Interviewer: The target is a helix-turn-helix transcriptional regulator from Liquorilactobacillus.

Target sequence: MNDIKDNEKFDIASARVKAKLTQEQMSKRLGMSKRTYIKYEKGENFLRIDKAWKLAEICNIPFDRIIFFKGYYTSSVVKEPVTE

Starting binder: DEEEEDEDEEEIKLSEEERKRIIKYLMKMLRSLIKLAEKSDNPKVKELAKELRKVRREARKVYESGDFKMDEIDNLLFKVVTLRAQLEDALAQ

The predicted pose of the binder on its target:
């Protein structure tokens, strides 16, 4: 289906790539180590609102177009596509 | 080599205006989710709609308090994301 691309939605990693930033550059802007940042991209940790909001600003993507909790969906709550 | 165990995350200080904007975004998301949930007769979806309306009242209280505590906003985000996921799952059945 054409909706498989999540239409207008991004996960954390794709939002960063769209902004043309490396993981190291993004982690620095968010005030964390690269290692910690990578855990958020993998969905191993839950990104707090201060970081989530800032990430959307850095990427110039509306906050509601970024899926910050992809791993959360796959680990416990939802098996369906996470976008609307 | 677990540098993250030393609490290497710095809190980002958001302005009062930014915190207010975030709450408004969450309320907008809640409004959309409630509207979507109200289209269904599914009992699970009806239960989720009740929970979404409860979170909307919580978000309104935080917005109207004028205090905009980051802990409260973060809690609202967690609830919105969780309920959104549960709603999407229930609607897929």
């Amino acid at each position: 289906m054409n909706d498989i691309k999540d239409n207008e939605k991004f996960d954390i990693a794709s939002a960063r790539v769209k902004a043309k930033l490396t993981q190291e550059q993004m982690s620095k802007r968010l005030g964390m180590s690269k290692r910690t940042y990578i855990k958020y991209e993998k969905g191993e940790n839950f990104l707090r609102i201060d970081k989530a909001w800032k990430l959307a600003e850095i990427c110039n993507i509306p906050f509601d177009r970024i899926i910050f909790f992809k791993g959360y969906y796959t680990s416990s709550v939802v098996k369906e596509p996470v976008t609307e | 080599d677990e540098e993250e165990e030393d609490e290497d995350e710095e809190e980002i200080k958001l302005s009062e205006e930014e915190r207010k904007r975030i709450i408004k975004y969450l309320m907008k998301m809640l409004r959309s989710l409630i509207k979507l949930a109200e289209k269904s007769d599914n009992p699970k979806v009806k239960e989720l709609a009740k929970e979404l309306r409860k979170v909307r009242r919580e978000a309104r209280k935080v917005y109207e308090s004028g205090d905009f505590k980051m802990d409260e906003i973060d809690n609202l985000l967690f609830k919105v994301v969780t309920l959104r996921a549960q709603l999407e799952d229930a609607l897929a059945q």

Designer: All structures and binding effects here are inferred by computation, not observed.

Interviewer: What does T to Y at position 82 of the binder do?

Designer: Predicted affinity is about the same. In the binder's third helix, T82 rests against target Y72, whereas the larger tyrosine finds no lasting partner. Binder D8 also loses a hydrogen bond to the backbone of target S33. Neither contact seems essential, and the starting design remains the incumbent.

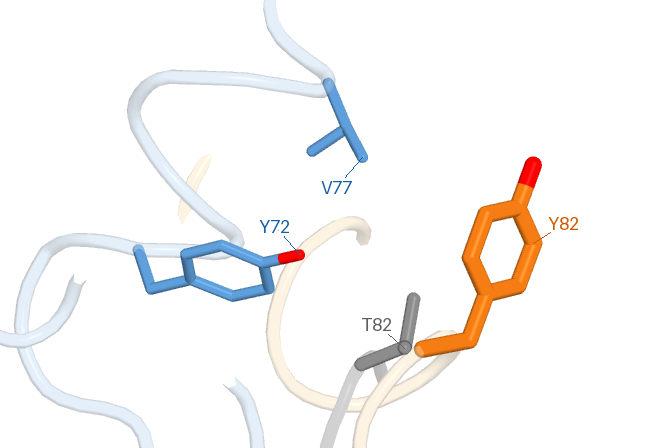
T to Y at position 82 near target Y72 and V77, with the old side chain gray, the new one orange and target residues blue. Only one of the repeated predictions is pictured each time, with dashes for its possible hydrogen bonds; some don't hold up in repeat predictions, and the text doesn't count them.

Interviewer: And I to V at position 12?

Designer: That variant is predicted to bind worse. I12, in the binder's opening loop, lies against target L30, D50, K51 and K54, and its backbone hydrogen-bonds to D50. Valine, one carbon shorter, no longer reaches L30, which suggests that nonpolar reach matters here. The bond from binder D8 to the target S33 backbone also goes. I12 stays.

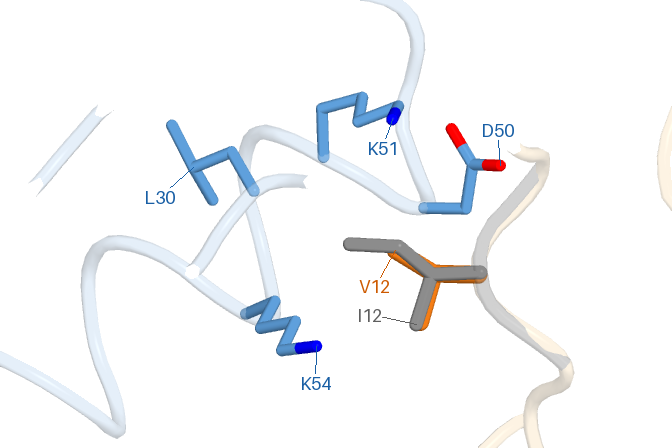
I to V at position 12, with target L30, D50, K51 and K54.

Interviewer: How about F to Y at position 78?

Designer: It is expected to make little difference. This third-helix ring touches target F46 either way, and tyrosine also meets target F69. The added hydroxyl seems tolerated but brings no clear gain, so F78 is kept.

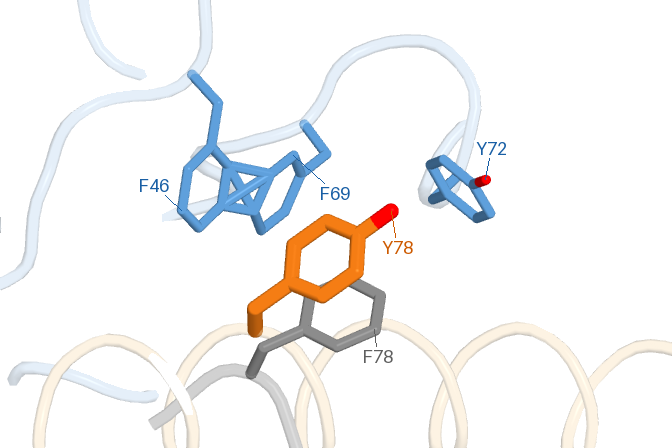
F to Y at position 78, with target F46, F69 and Y72.

Interviewer: What comes of E to S at position 88?

Designer: Predicted binding holds level. E88, late in the third helix, has no stable target contact, and the small serine only grazes target Y73 and V77. The incumbent stands.

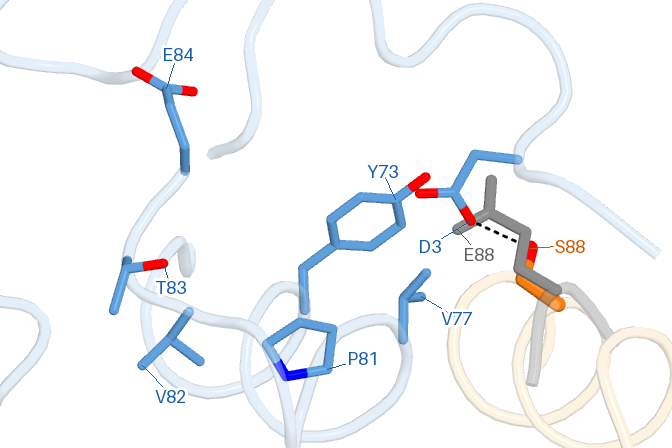
E to S at position 88, with target residues including Y73 and V77.

Interviewer: And D to H at position 89?

Designer: The variant is predicted to bind about as well. Aspartate makes no lasting contact, and histidine just brushes target Y73. The binder shifts, bringing its V81 against target F46 and its E88 into a salt bridge with target K9, but with no net benefit. D89 stays.

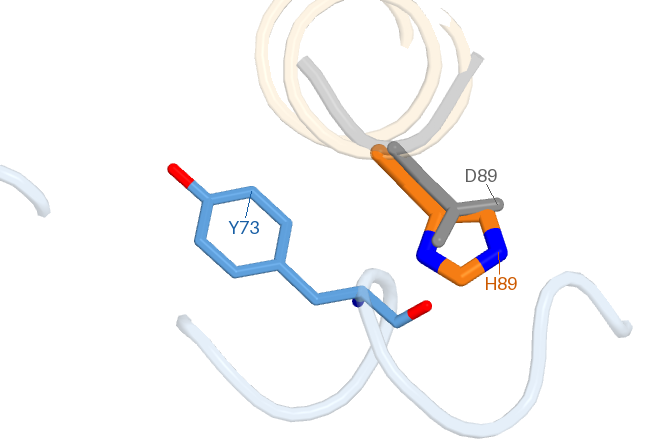
D to H at position 89 near target Y73, with the old binder overlaid on the new pose.

Interviewer: What about E to W at position 4?

Designer: It is expected neither to help nor to hurt. Tryptophan offers a broad nonpolar face, but like glutamate it finds no firm partner from this part of the opening loop. The binder moves and its F78 leaves target F46. The change is dropped.

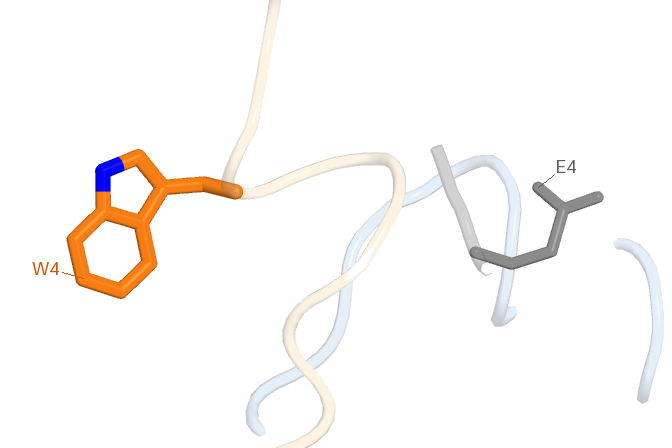
E to W at position 4, with the old binder overlaid on the new pose and no target residue close enough to draw.

Interviewer: How does L to V at position 33 fare?

Designer: Predicted affinity hardly moves. Neither side chain at this first-helix position holds on to the target, so shortening it removes no interface contact. L33 remains.

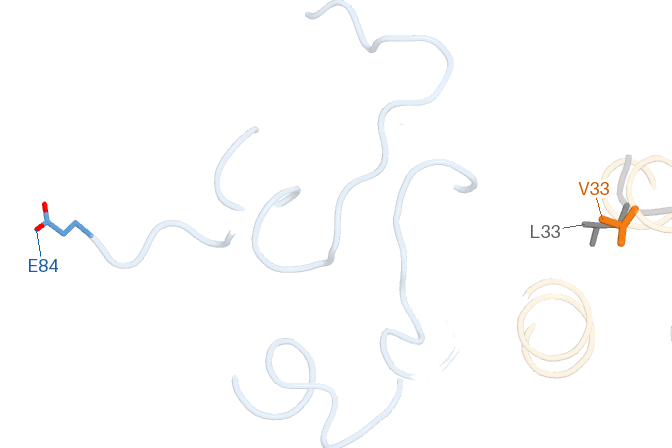
L to V at position 33, with target E84.

Interviewer: And E to L at position 3?

Designer: Binding is predicted to be much the same. A charge gives way to a nonpolar group near the tip of the opening loop, but neither settles on the target. The incumbent is unchanged.

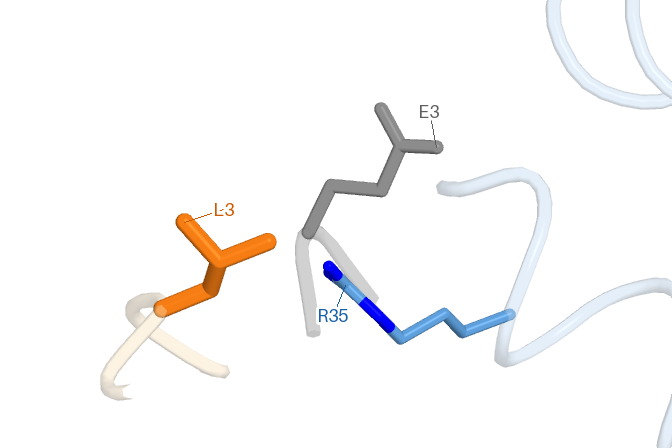
E to L at position 3 near target R35, with the old binder overlaid on the new pose.

Interviewer: What happens with I to E at position 12?

Designer: It is predicted to bind more weakly. The variant has no reliable placement on the target, so its contacts are unknown. Glutamate might seem suited to target K51 and K54, but it would also put a charge beside target L30 and the acidic D50. As with valine, losing isoleucine's nonpolar fit is a plausible cause. I12 is retained.

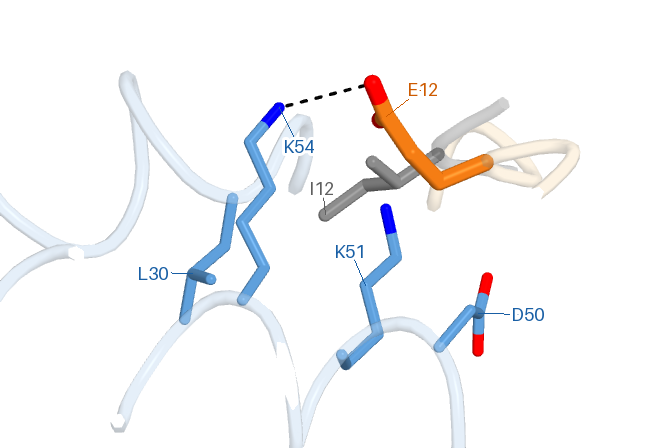
I to E at position 12, with target L30, D50, K51 and K54.

Interviewer: And L to N at position 14?

Designer: Predicted affinity decreases sharply. L14 sits in the loop just before the first helix, against target D50. With the polar asparagine, the binder's position becomes uncertain. Leucine's nonpolar bulk may help seat the loop, though that is an inference. The incumbent keeps it.

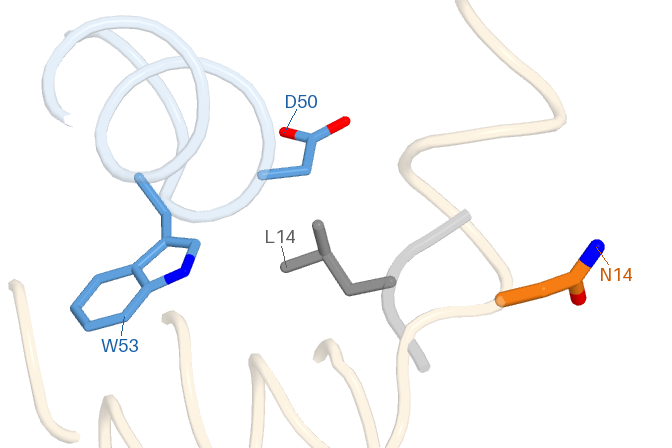
L to N at position 14 near target D50 and W53, with the variant overlaid on the earlier design's pose.

Interviewer: What does E to Q at position 4 do?

Designer: It leaves predicted binding about where it is. The binder shifts, but neutral glutamine engages the target no more steadily than glutamate. As with tryptophan, the charge seems dispensable here. E4 stays.

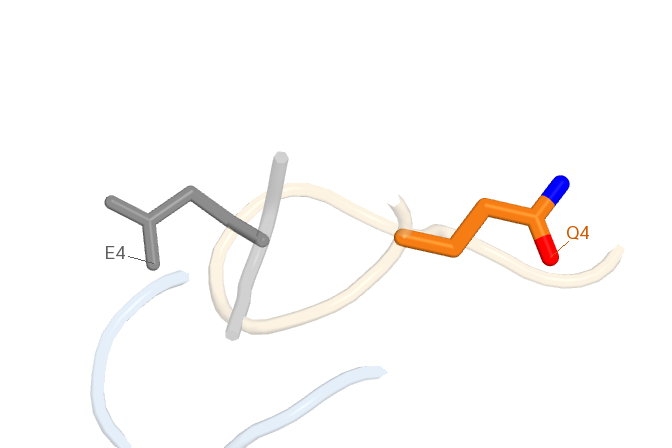
E to Q at position 4, with the old binder overlaid on the new pose and no target residue near enough to show.

Interviewer: How about E to R at position 18?

Designer: That is expected to hurt a great deal. E18, in the first helix, lies near target E57, so reversing its charge could in principle turn repulsion into attraction. Yet no dependable bound arrangement emerges, and the contacts do not explain why. The incumbent keeps E18.

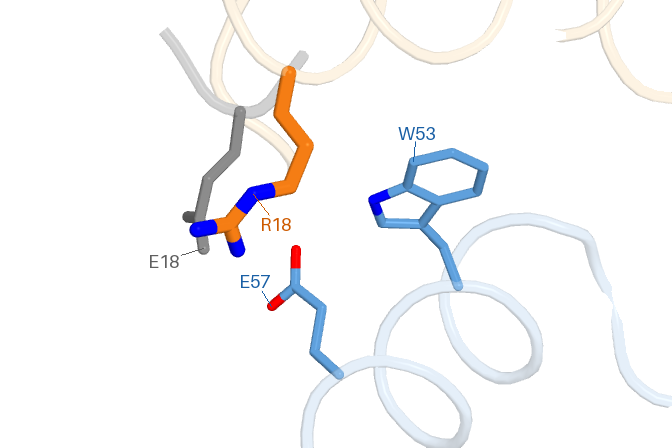
E to R at position 18, with target W53 and E57.

Interviewer: And E to K at position 3?

Designer: Predicted affinity is essentially unaffected. Lysine, like glutamate and leucine here, makes no persistent target contact. Binder D8 loses its packing and a hydrogen bond at target S33, apparently at little cost. The change is not kept.

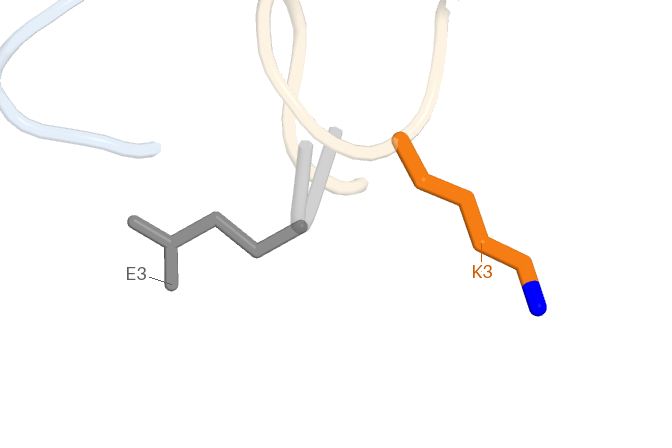
E to K at position 3, with the old binder overlaid on the new pose and no target residue within drawing range.

Interviewer: What about E to K at position 10?

Designer: The variant is predicted to bind much as the incumbent does. This loop residue hydrogen-bonds to target G31 and K51 through its backbone, which probably explains why reversing the charge is tolerated. Lysine keeps those bonds but stops nestling against G31. Binder D8 also loses its bond to target T36, and binder A85 leaves target Y73. E10 remains.

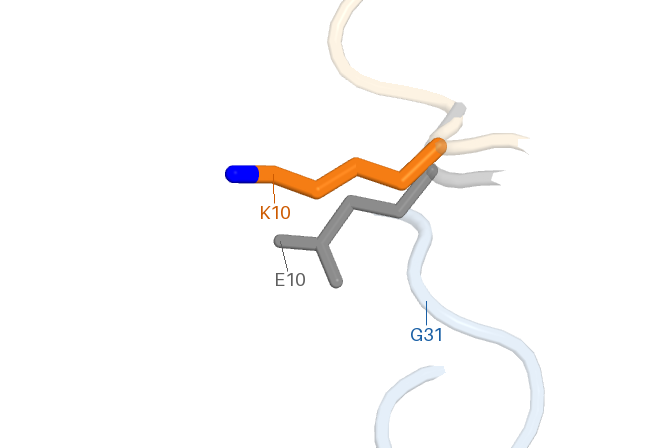
E to K at position 10, with target G31.

Interviewer: And L to H at position 77?

Designer: It is predicted to bind far more tightly. In the third helix, leucine touches target I49, F63 and F69. Histidine keeps I49 and F63 and exchanges F69 for F46 and F68, while the binder shifts and its A85 parts from target Y73. The flat ring may fit among these phenylalanines better than a branched chain, though the shift could also contribute. This variant becomes the incumbent.

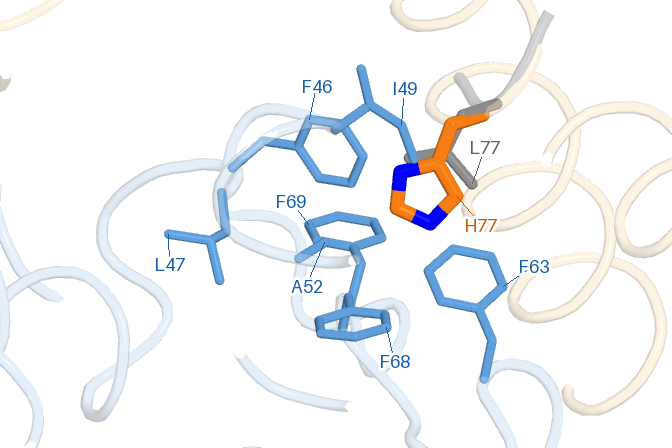
L to H at position 77, with target residues including F46, I49, F63, F68 and F69.

Interviewer: On that incumbent, what does V to E at position 81 do?

Designer: Predicted affinity increases greatly. Valine, a helical turn beyond H77, contacts target F46 and F69. Glutamate lies against F46 and F68 and hydrogen-bonds to the backbone of F68 and F69, while binder A85 gains contact with F69. A carboxylate can accept bonds from a loop's backbone amides, as valine's side chain cannot, which probably explains why a charge suits this aromatic patch. The change is kept.

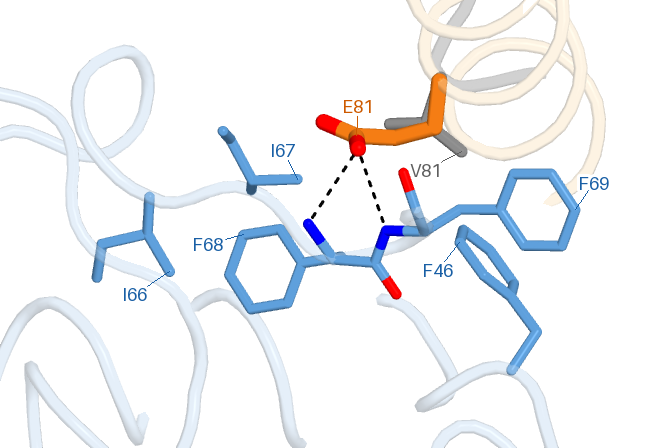
V to E at position 81, with target F46, I66, I67, F68 and F69.

Interviewer: Which design is best overall?

Designer: The one combining H77 and E81, which is predicted to bind far better than the start and has a confidently modelled interface.

Final binder: DEEEEDEDEEEIKLSEEERKRIIKYLMKMLRSLIKLAEKSDNPKVKELAKELRKVRREARKVYESGDFKMDEIDNLHFKVETLRAQLEDALAQ

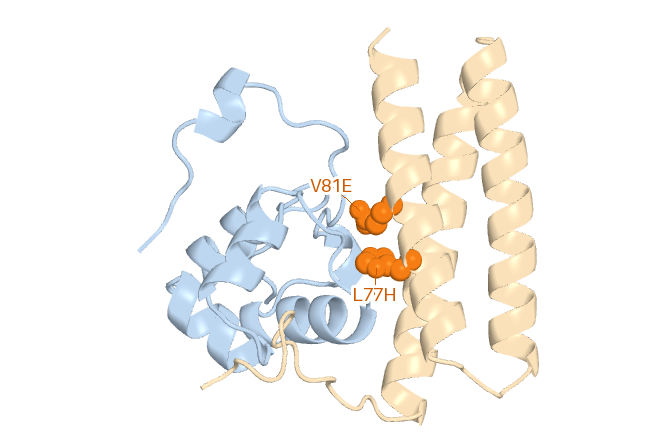
The whole final complex, with the target pale blue, the binder pale orange and side chains that differ from the start as orange spheres.

Interviewer: So what does this target want from a binder?

Designer: The predictions favor histidine at binder position 77, among target F46, I49, F63 and F68, and glutamate at 81, reaching the backbone of target F68 and F69. Position 78 accepts phenylalanine or tyrosine. In the opening loop, they favor nonpolar I12 against target L30 and L14 against target D50 and W53, while position 10 seems to work through its backbone.

The model also has binder E9 pairing with target K51, I22 and Y25 covering target W53, and D74 bonding to the target I49 backbone, although no variant tests these.

The changes to avoid are a shorter or charged side chain at 12, asparagine at 14, and arginine at 18, despite the acid nearby. Those tried at binder positions 3, 4, 33, 82, 88 and 89 leave predicted binding largely as it is.